# Nanobody design against a NifU C-terminal domain protein

The target is the NIF system FeS cluster assembly NifU C-terminal domain-containing protein from a Deltaproteobacteria bacterium.

Target sequence: MTATADGVVDQVVSQFNEIVKPDGGSVSFVSANDGILRVRYAPGKNEECETCVMTPEALAGMIKDMVMTLDPSITDVEVQS

Starting nanobody (numbered sequentially along the chain): QVQLQESGGGLVQPGGSLRLSCAASGSSFYRIGEGWYRQAPGKQREQVATIFFNGYTKYADSVKGRFTISRDNAKNTVYLQMNSLKPEDTAVYYCNARDFILGGPGLESWGQGTQVTVSS

The two are predicted to dock like this:
């Protein structure tokens, strides 16, 4: 099993964790098997801005676009909530 | 390293409009997103609007429908169109960019800020 090439996937997940943190959320690595990166997303709650909380679908799309550029062995991203 | 320069702030009357610009210079490996934050005296900095590399945008509830973030990739510039301004929008507005750096910690860059004052 290969989680990342040179830790790049872990760096991407860490950056999105920082991006969602102000909205009370978190993102963590789950697995990377058969070209599918799986992450856990706790969206959190932002009572001052409900629409600031990113949907799991939007998060998955952004992670996928970024990580596929950096590690072509990843072909899909799945978000567990 | 990335440098951000804001412009377009000023004094306007309630109901007025302003457009802020944030020009980025320098180089990064992968730009994740750009955004606008604001800070009023005695308050914490708060998110106003963010635009990501894929065009996804998000807005603070307090500005939704009045403010619009956009990006001109050819000019490496992000804009904040602020309409229907209210005294509550008075703050220093900061441009922000987040970059992915291969092999290192991420990079978050901030401009120096531009003052927006909404008052009669």
């Amino acid at each position: 099993m290969t989680a990342t090439a040179d830790g790049v996937v872990d760096q991407v997940v860490s950056q999105f964790n920082e991006i969602v943190k102000p909205d009370g959320g978190s993102v963590s690595f789950v697995s990377a098997n058969d070209g599918i990166l799986r992450v856990r997303y706790a969206p959190g709650k932002n009572e001052e801005c409900e629409t600031c909380v990113m949907t799991p679908e939007a998060l998955a799309g952004m992670i996928k676009d970024m990580v596929m550029t950096l590690d072509p062995s990843i072909t899909d991203v799945e978000v567990q909530s | 390293q990335v440098q951000l320069q804001e412009s377009g702030g000023g004094l306007v009357q309630p109901g007025g409009s302003l457009r802020l610009s944030c020009a980025a210079s320098g180089s990064s490996f992968y730009r994740i997103g750009e955004g606008w934050y604001r800070q009023a005296p005695g308050k914490q900095r708060e998110q106003v609007a963010t635009i990501f590399f894929n065009g996804y945008t998000k807005y603070a509830d307090s500005v939704k429908g009045r403010f619009t973030i956009s990006r001109d990739n050819a000019k490496n510039t992000v804009y904040l169109q602020m309409n229907s301004l209210k005294p509550e929008d008075t703050a220093v507005y900061y441009c922000n960019a987040r970059d992915f750096i291969l092999g290192g910690p991420g990079l978050e860059s901030w401009g120096q800020g531009t003052q927006v004052t909404v008052s009669s």

All structures and effects on binding described here are computed predictions, not measurements.

## CDR2 and CDR1 at the target's methionines

Q: Does F53→L, in CDR2, make the nanobody a weaker binder?

A: Yes, it is predicted to be much weaker. Binder F53 rests on target M62 and D65, whereas leucine finds no stable contact. Binder R98 and D61 also lose their hydrogen bonds to target Q15 and T51. In these surroundings, the smaller side chain seems unable to reach the helix. The starting design remains the parent, the best design so far.

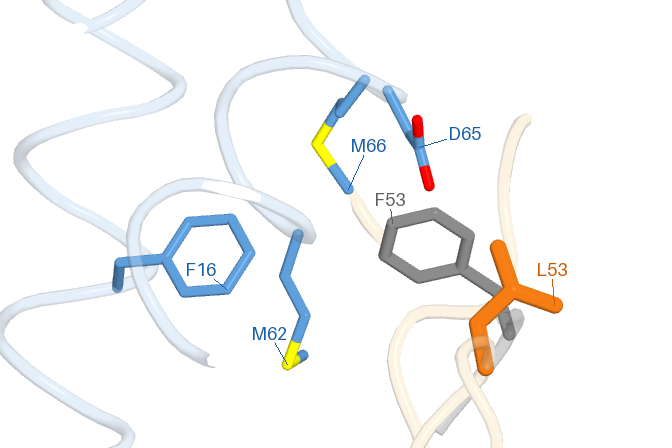
F53→L near target M62, D65 and M66, with the old side chain gray, the new one orange and target residues blue. Each close-up shows one of several predicted models, with close polar atoms joined by dashes; the text goes by what most predictions agree on, which may be fewer bonds.

Q: Does N54→R make the nanobody bind better?

A: No, predicted binding is far worse. Binder N54, in CDR2, lies against target M62. Arginine trades that contact for a salt bridge with target D65, while binder I32 and R98 let go of target Q15. The charge pair apparently cannot repay the disturbance caused by so long a side chain.

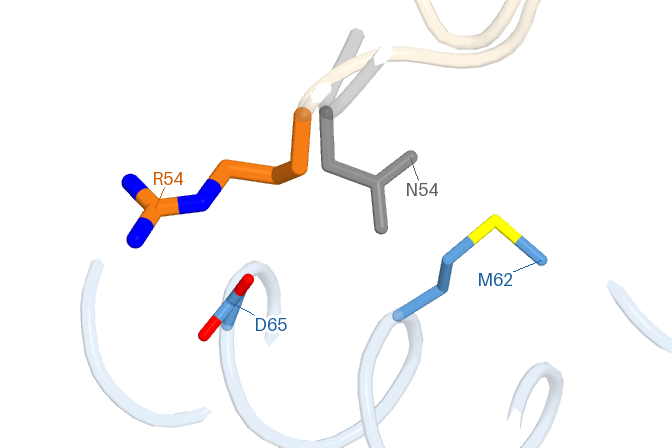
N54→R beside target M62 and D65.

Q: Can the I32→T design out-bind the parent?

A: No, it is predicted to fall far short. Binder I32, in CDR1, touches target Q15 and M66, but threonine keeps only M66. Hydrogen bonds from CDR3 to target Q11 and Q15 also disappear. A smaller, more polar residue probably fills this largely nonpolar space poorly.

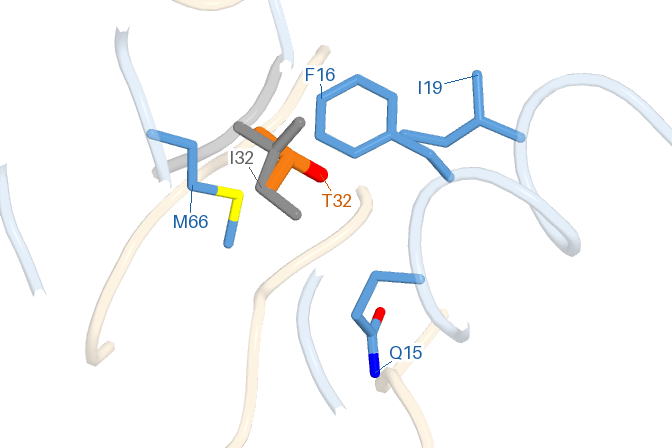
I32→T among target Q15, F16, I19 and M66.

Q: Would Y56→H improve the binder?

A: Probably not; it looks worse in the prediction. Binder Y56, in CDR2, covers target M54, A58 and M62, while histidine only grazes M54 and A58. This nonpolar patch likely prefers a larger, more hydrophobic ring.

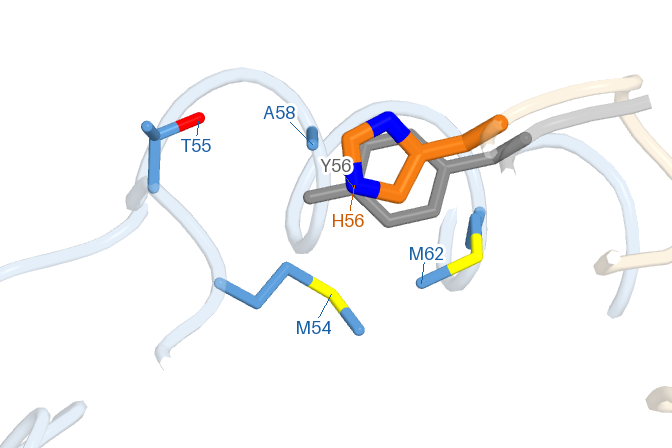
Y56→H near target M54, A58 and M62.

Q: Does N54→E enhance binding?

A: No, it sharply reduces predicted binding. Glutamate keeps the contact with target M62 but brings a negative charge close to target D65. Binder F53 loses M62, and CDR3 loses some backbone hydrogen bonds to target Q11. Repulsion may contribute, but arginine also fares badly, so length or charge of either sign may be the problem.

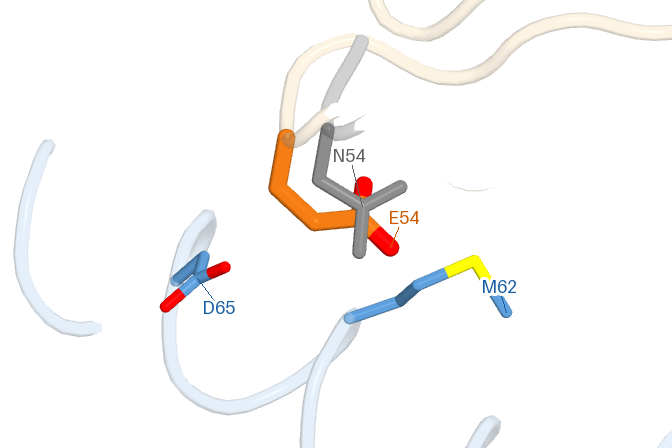
N54→E beside target M62 and D65.

Q: Is binding lost with N54→S?

A: No, the prediction shows a gain. Serine touches target M62 just as asparagine does, so the contacts do not explain the improvement. Taken with arginine and glutamate, the result suggests that binder position 54 suits a small, neutral residue. The S54 design becomes the parent.

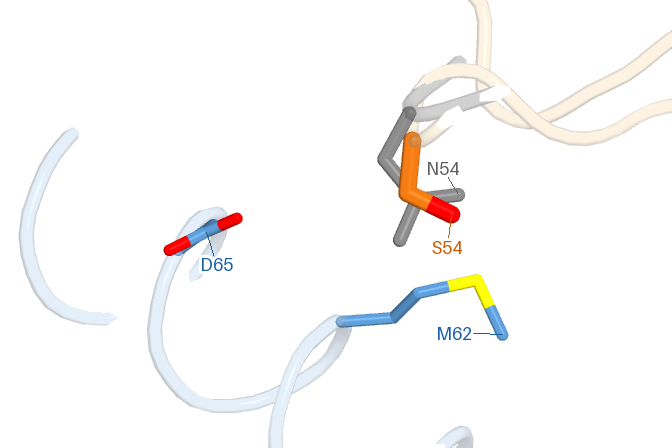
N54→S beside target M62 and D65.

## CDR3 along target Q11 and Q15

Q: Does G104→R make for a weaker binder?

A: Yes, predicted binding is weaker. The backbone of binder G104 hydrogen-bonds to target Q11, whereas arginine loses that bond and hardly meets Q11. The long, charged side chain may pull the loop out of position.

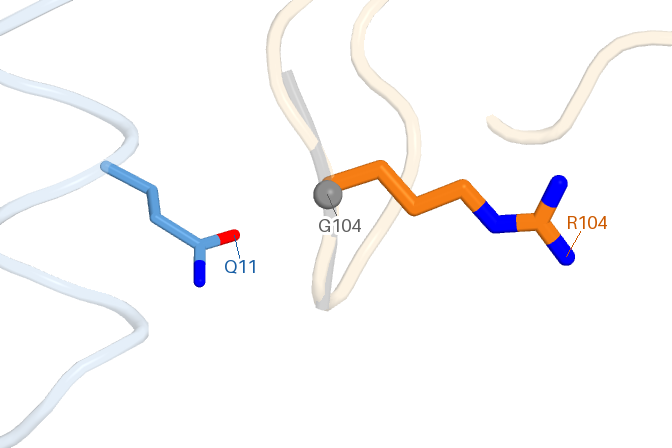
G104→R next to target Q11.

Q: Does G106→L give better binding?

A: No, it is predicted to bind far worse. Binder G106 only brushes target Q15. Leucine settles against it, and the backbone of binder G104 gains a hydrogen bond to it. However, binder R98 leaves target I19, and framework residue D61 loses its hydrogen bond to target T51. In this parent, the local gain may come at the expense of the wider fit.

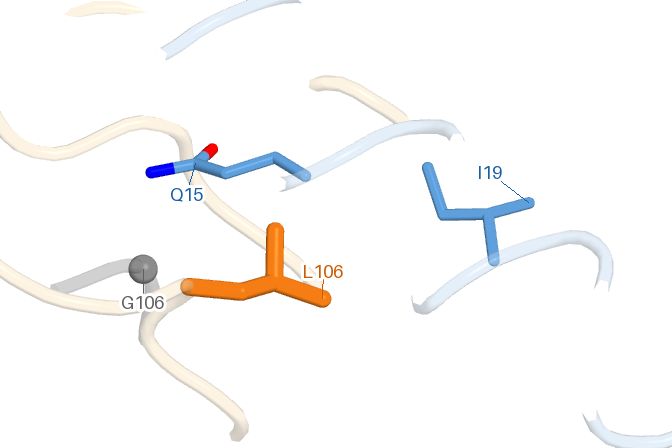
G106→L near target Q15 and I19.

## The aromatic residues around target M62 and M66

Q: Can Y30→H out-bind the parent?

A: No, it falls short in the prediction. Like tyrosine, histidine at this CDR1 position touches target M66 and T69, but neighbouring binder F29 loses target L70. A more polar ring may be a poorer match for this hydrophobic end of the helix.

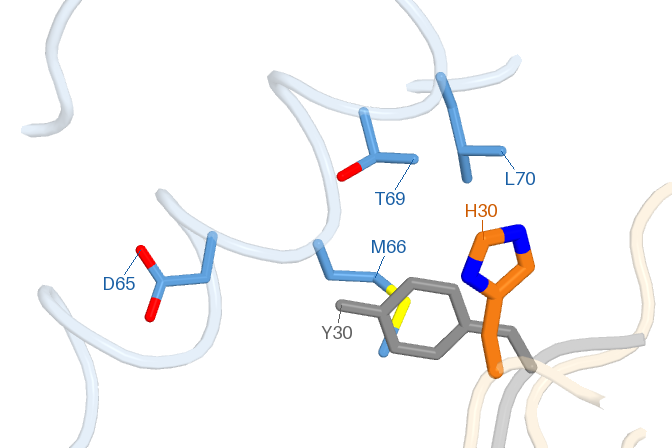
Y30→H near target M66, T69 and L70.

Q: Would F53→I make the binder better?

A: Probably not; it is predicted to be much worse. Isoleucine gives up the phenylalanine's contacts with target M62 and D65 and makes no lasting replacement. Binder S54 also loses M62, although binder Q47 picks up target C52. As with leucine earlier, shrinking this residue alone seems to loosen CDR2 from the helix.

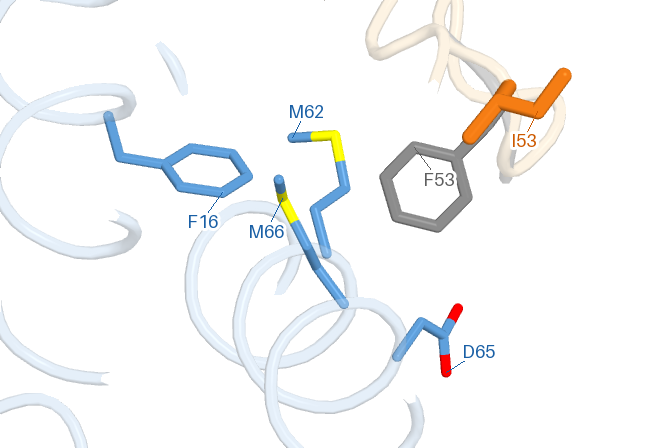
F53→I near target M62, D65 and M66.

Q: Do Y30→F, F53→L and Y56→W together enhance binding?

A: Yes, they enhance predicted binding. Binder F30 keeps target M66 and T69 and adds L70. Binder W56 keeps target M54 and A58 and adds V53. Binder L53, which earlier found no hold, now sits on target M62 and M66, in place of phenylalanine's M62 and D65. Elsewhere, binder I32 gains target F16, while binder F100 loses target Q15 and binder D61 loses its bond to target T51.

Broader hydrophobic packing is a plausible cause, but no single mutation can take the credit. All three carry forward into the new parent.

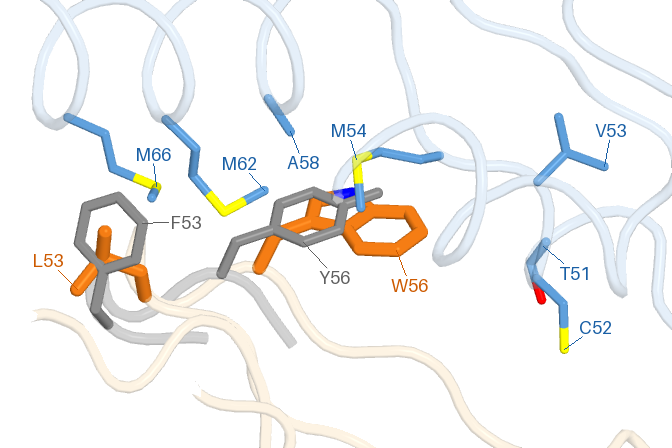
Y56→W and F53→L with target V53, M54, A58, M62 and M66.

Q: Is binding lost with F100→L?

A: Yes, predicted binding declines. Binder F100, in CDR3, links the target's helices by touching Q11 and V12 on one and M66 and L70 on the other. Leucine keeps only Q11 and M66, and is probably too small to fill the space.

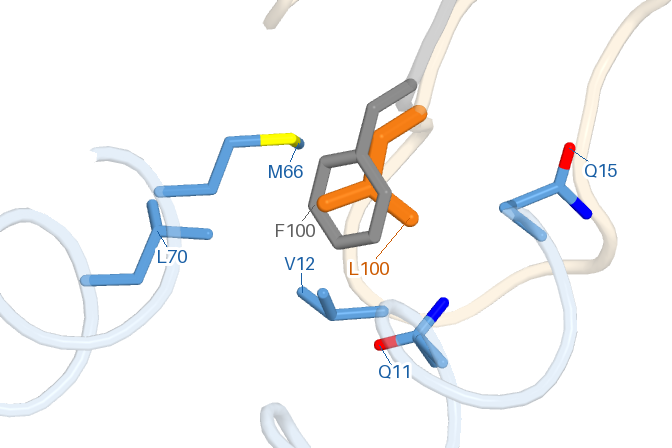
F100→L among target Q11, V12, M66 and L70.

Q: Does F52→S weaken the binder?

A: Yes, the predicted loss is large. Binder F52, in CDR2, nestles against target I19, M54 and M62. With serine, the complex cannot be placed reliably, so its new contacts are unknown. A small polar residue would presumably leave this hydrophobic site empty.

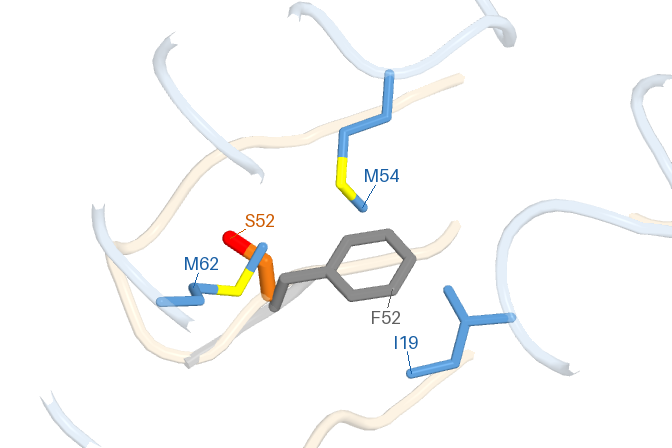
F52→S, laid onto the parent's pose, near target I19, M54 and M62.

Q: Does F100→W make the nanobody bind better?

A: No, predicted binding is far worse. Tryptophan keeps target Q11, M66 and L70 but swaps V12 for Q15, and binder G104 loses its backbone hydrogen bond to Q11. The larger ring may displace the loop. With leucine also worse, phenylalanine appears to be the best size of those tried.

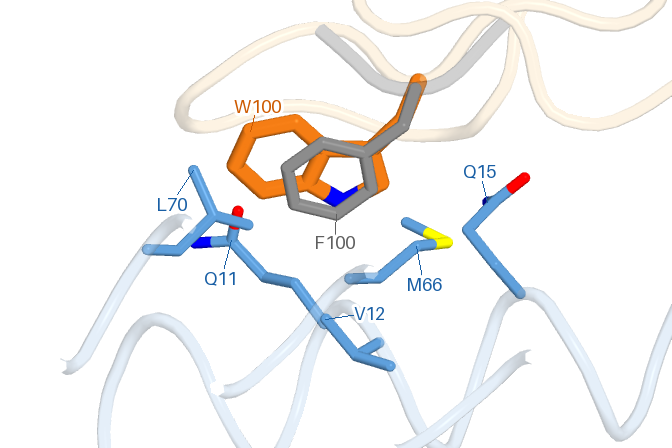
F100→W among target Q11, V12, Q15, M66 and L70.

## CDR3 together with the other loops

Q: Can G106→L out-bind the parent that now carries F30, L53, S54 and W56?

A: Yes, it is predicted to. As before, leucine lies against target Q15, which glycine scarcely reaches, and binder G104 gains a backbone hydrogen bond to Q15. This time binder F100 also regains Q15 and binder W56 reaches target C52, although binder I32 gives up Q15.

The same mutation is harmful in the earlier parent, so its value seems to depend on how the other loops sit. L106 joins the parent.

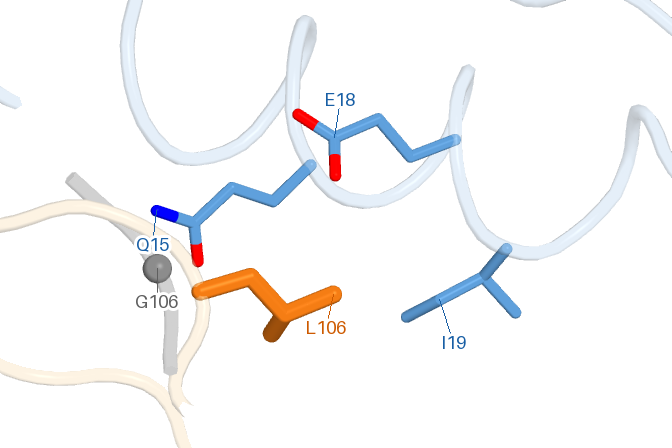
G106→L near target Q15, E18 and I19.

Q: Would L53→F, L102→I and G104→I together improve the binder?

A: Probably not; predicted binding looks about the same. Binder F53 returns to target M62 and D65, leaving M66. Binder I102 rests on target A3 and V8, where leucine only skims V8, Q11 and L70. Binder I104 keeps the backbone bond to target Q11 but loses the one to Q15.

Elsewhere, binder R98 gains target I19, while binder F30 loses target L70 and binder I32 loses target F16 and I19. Gains and losses may cancel, and the parent stays unchanged.

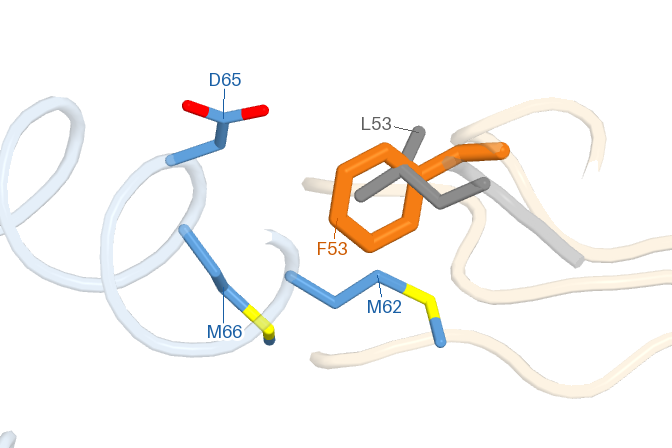
L53→F near target M62, D65 and M66.

Q: Do F30→Y, W56→Y and L106→G together enhance binding?

A: No, they greatly reduce predicted binding. Binder Y30 loses target L70, binder Y56 loses target C52 and V53, and binder G106 hardly reaches target Q15. New hydrogen bonds from binder K58, Y59 and D61 to the target's E50–C52 stretch evidently do not compensate.

Binder L53, though unchanged, loses target M62 and M66. This suggests that leucine there needs support from at least one of the replaced residues. The parent is kept.

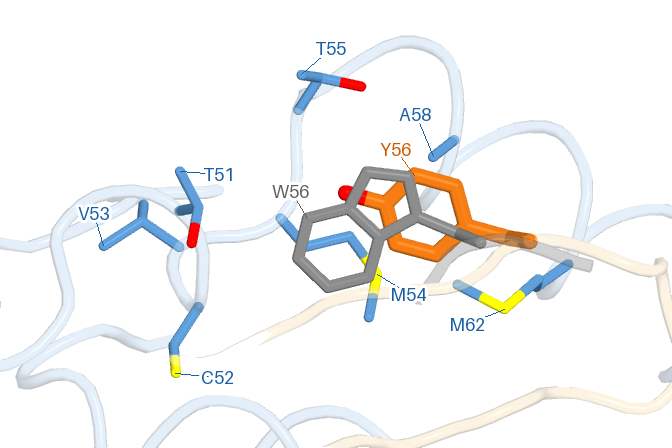
W56→Y near target C52, V53, M54 and A58.

## What this target wants from a binder

The best design carries Y30→F, F53→L, N54→S, Y56→W and G106→L, and is predicted to bind far better than the starting nanobody.

Final sequence: QVQLQESGGGLVQPGGSLRLSCAASGSSFFRIGEGWYRQAPGKQREQVATIFLSGWTKYADSVKGRFTISRDNAKNTVYLQMNSLKPEDTAVYYCNARDFILGGPLLESWGQGTQVTVSS

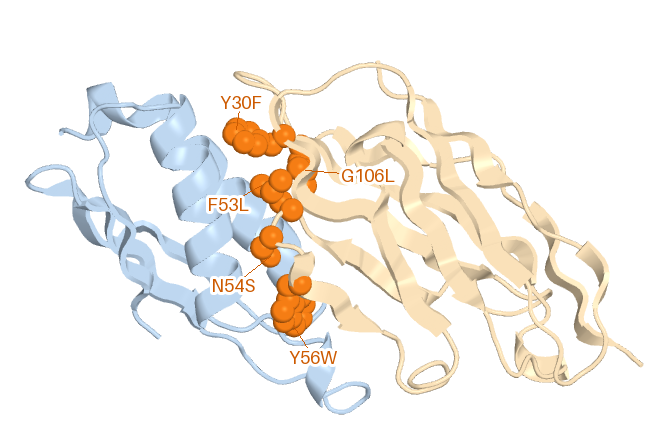
The final complex, with the target pale blue, the binder pale orange and side chains that differ from the start as orange spheres.

The predictions favor close hydrophobic packing around target M54, M62 and M66. Binder F52 covers target I19, M54 and M62, binder I32 meets target F16, I19 and M66, and binder F100 spans the two helices. Large, nonpolar rings suit binder positions 30 and 56, and a small, neutral serine suits position 54. Leucines at binder positions 53 and 106 are favored only in designs that also carry F30 and W56.

Polar contacts border this core. The backbones of binder I101, G103 and G104 hydrogen-bond to target Q11, and binder K58 forms a salt bridge with target D23, although K58 itself is never varied.

The predictions argue against smaller, more polar residues at binder positions 30, 32, 52 and 56, long charged residues at 54, arginine at 104, and either leucine or tryptophan at 100. They also caution against judging a mutation by one new contact, since a salt bridge or hydrogen bond gained can accompany a worse fit overall.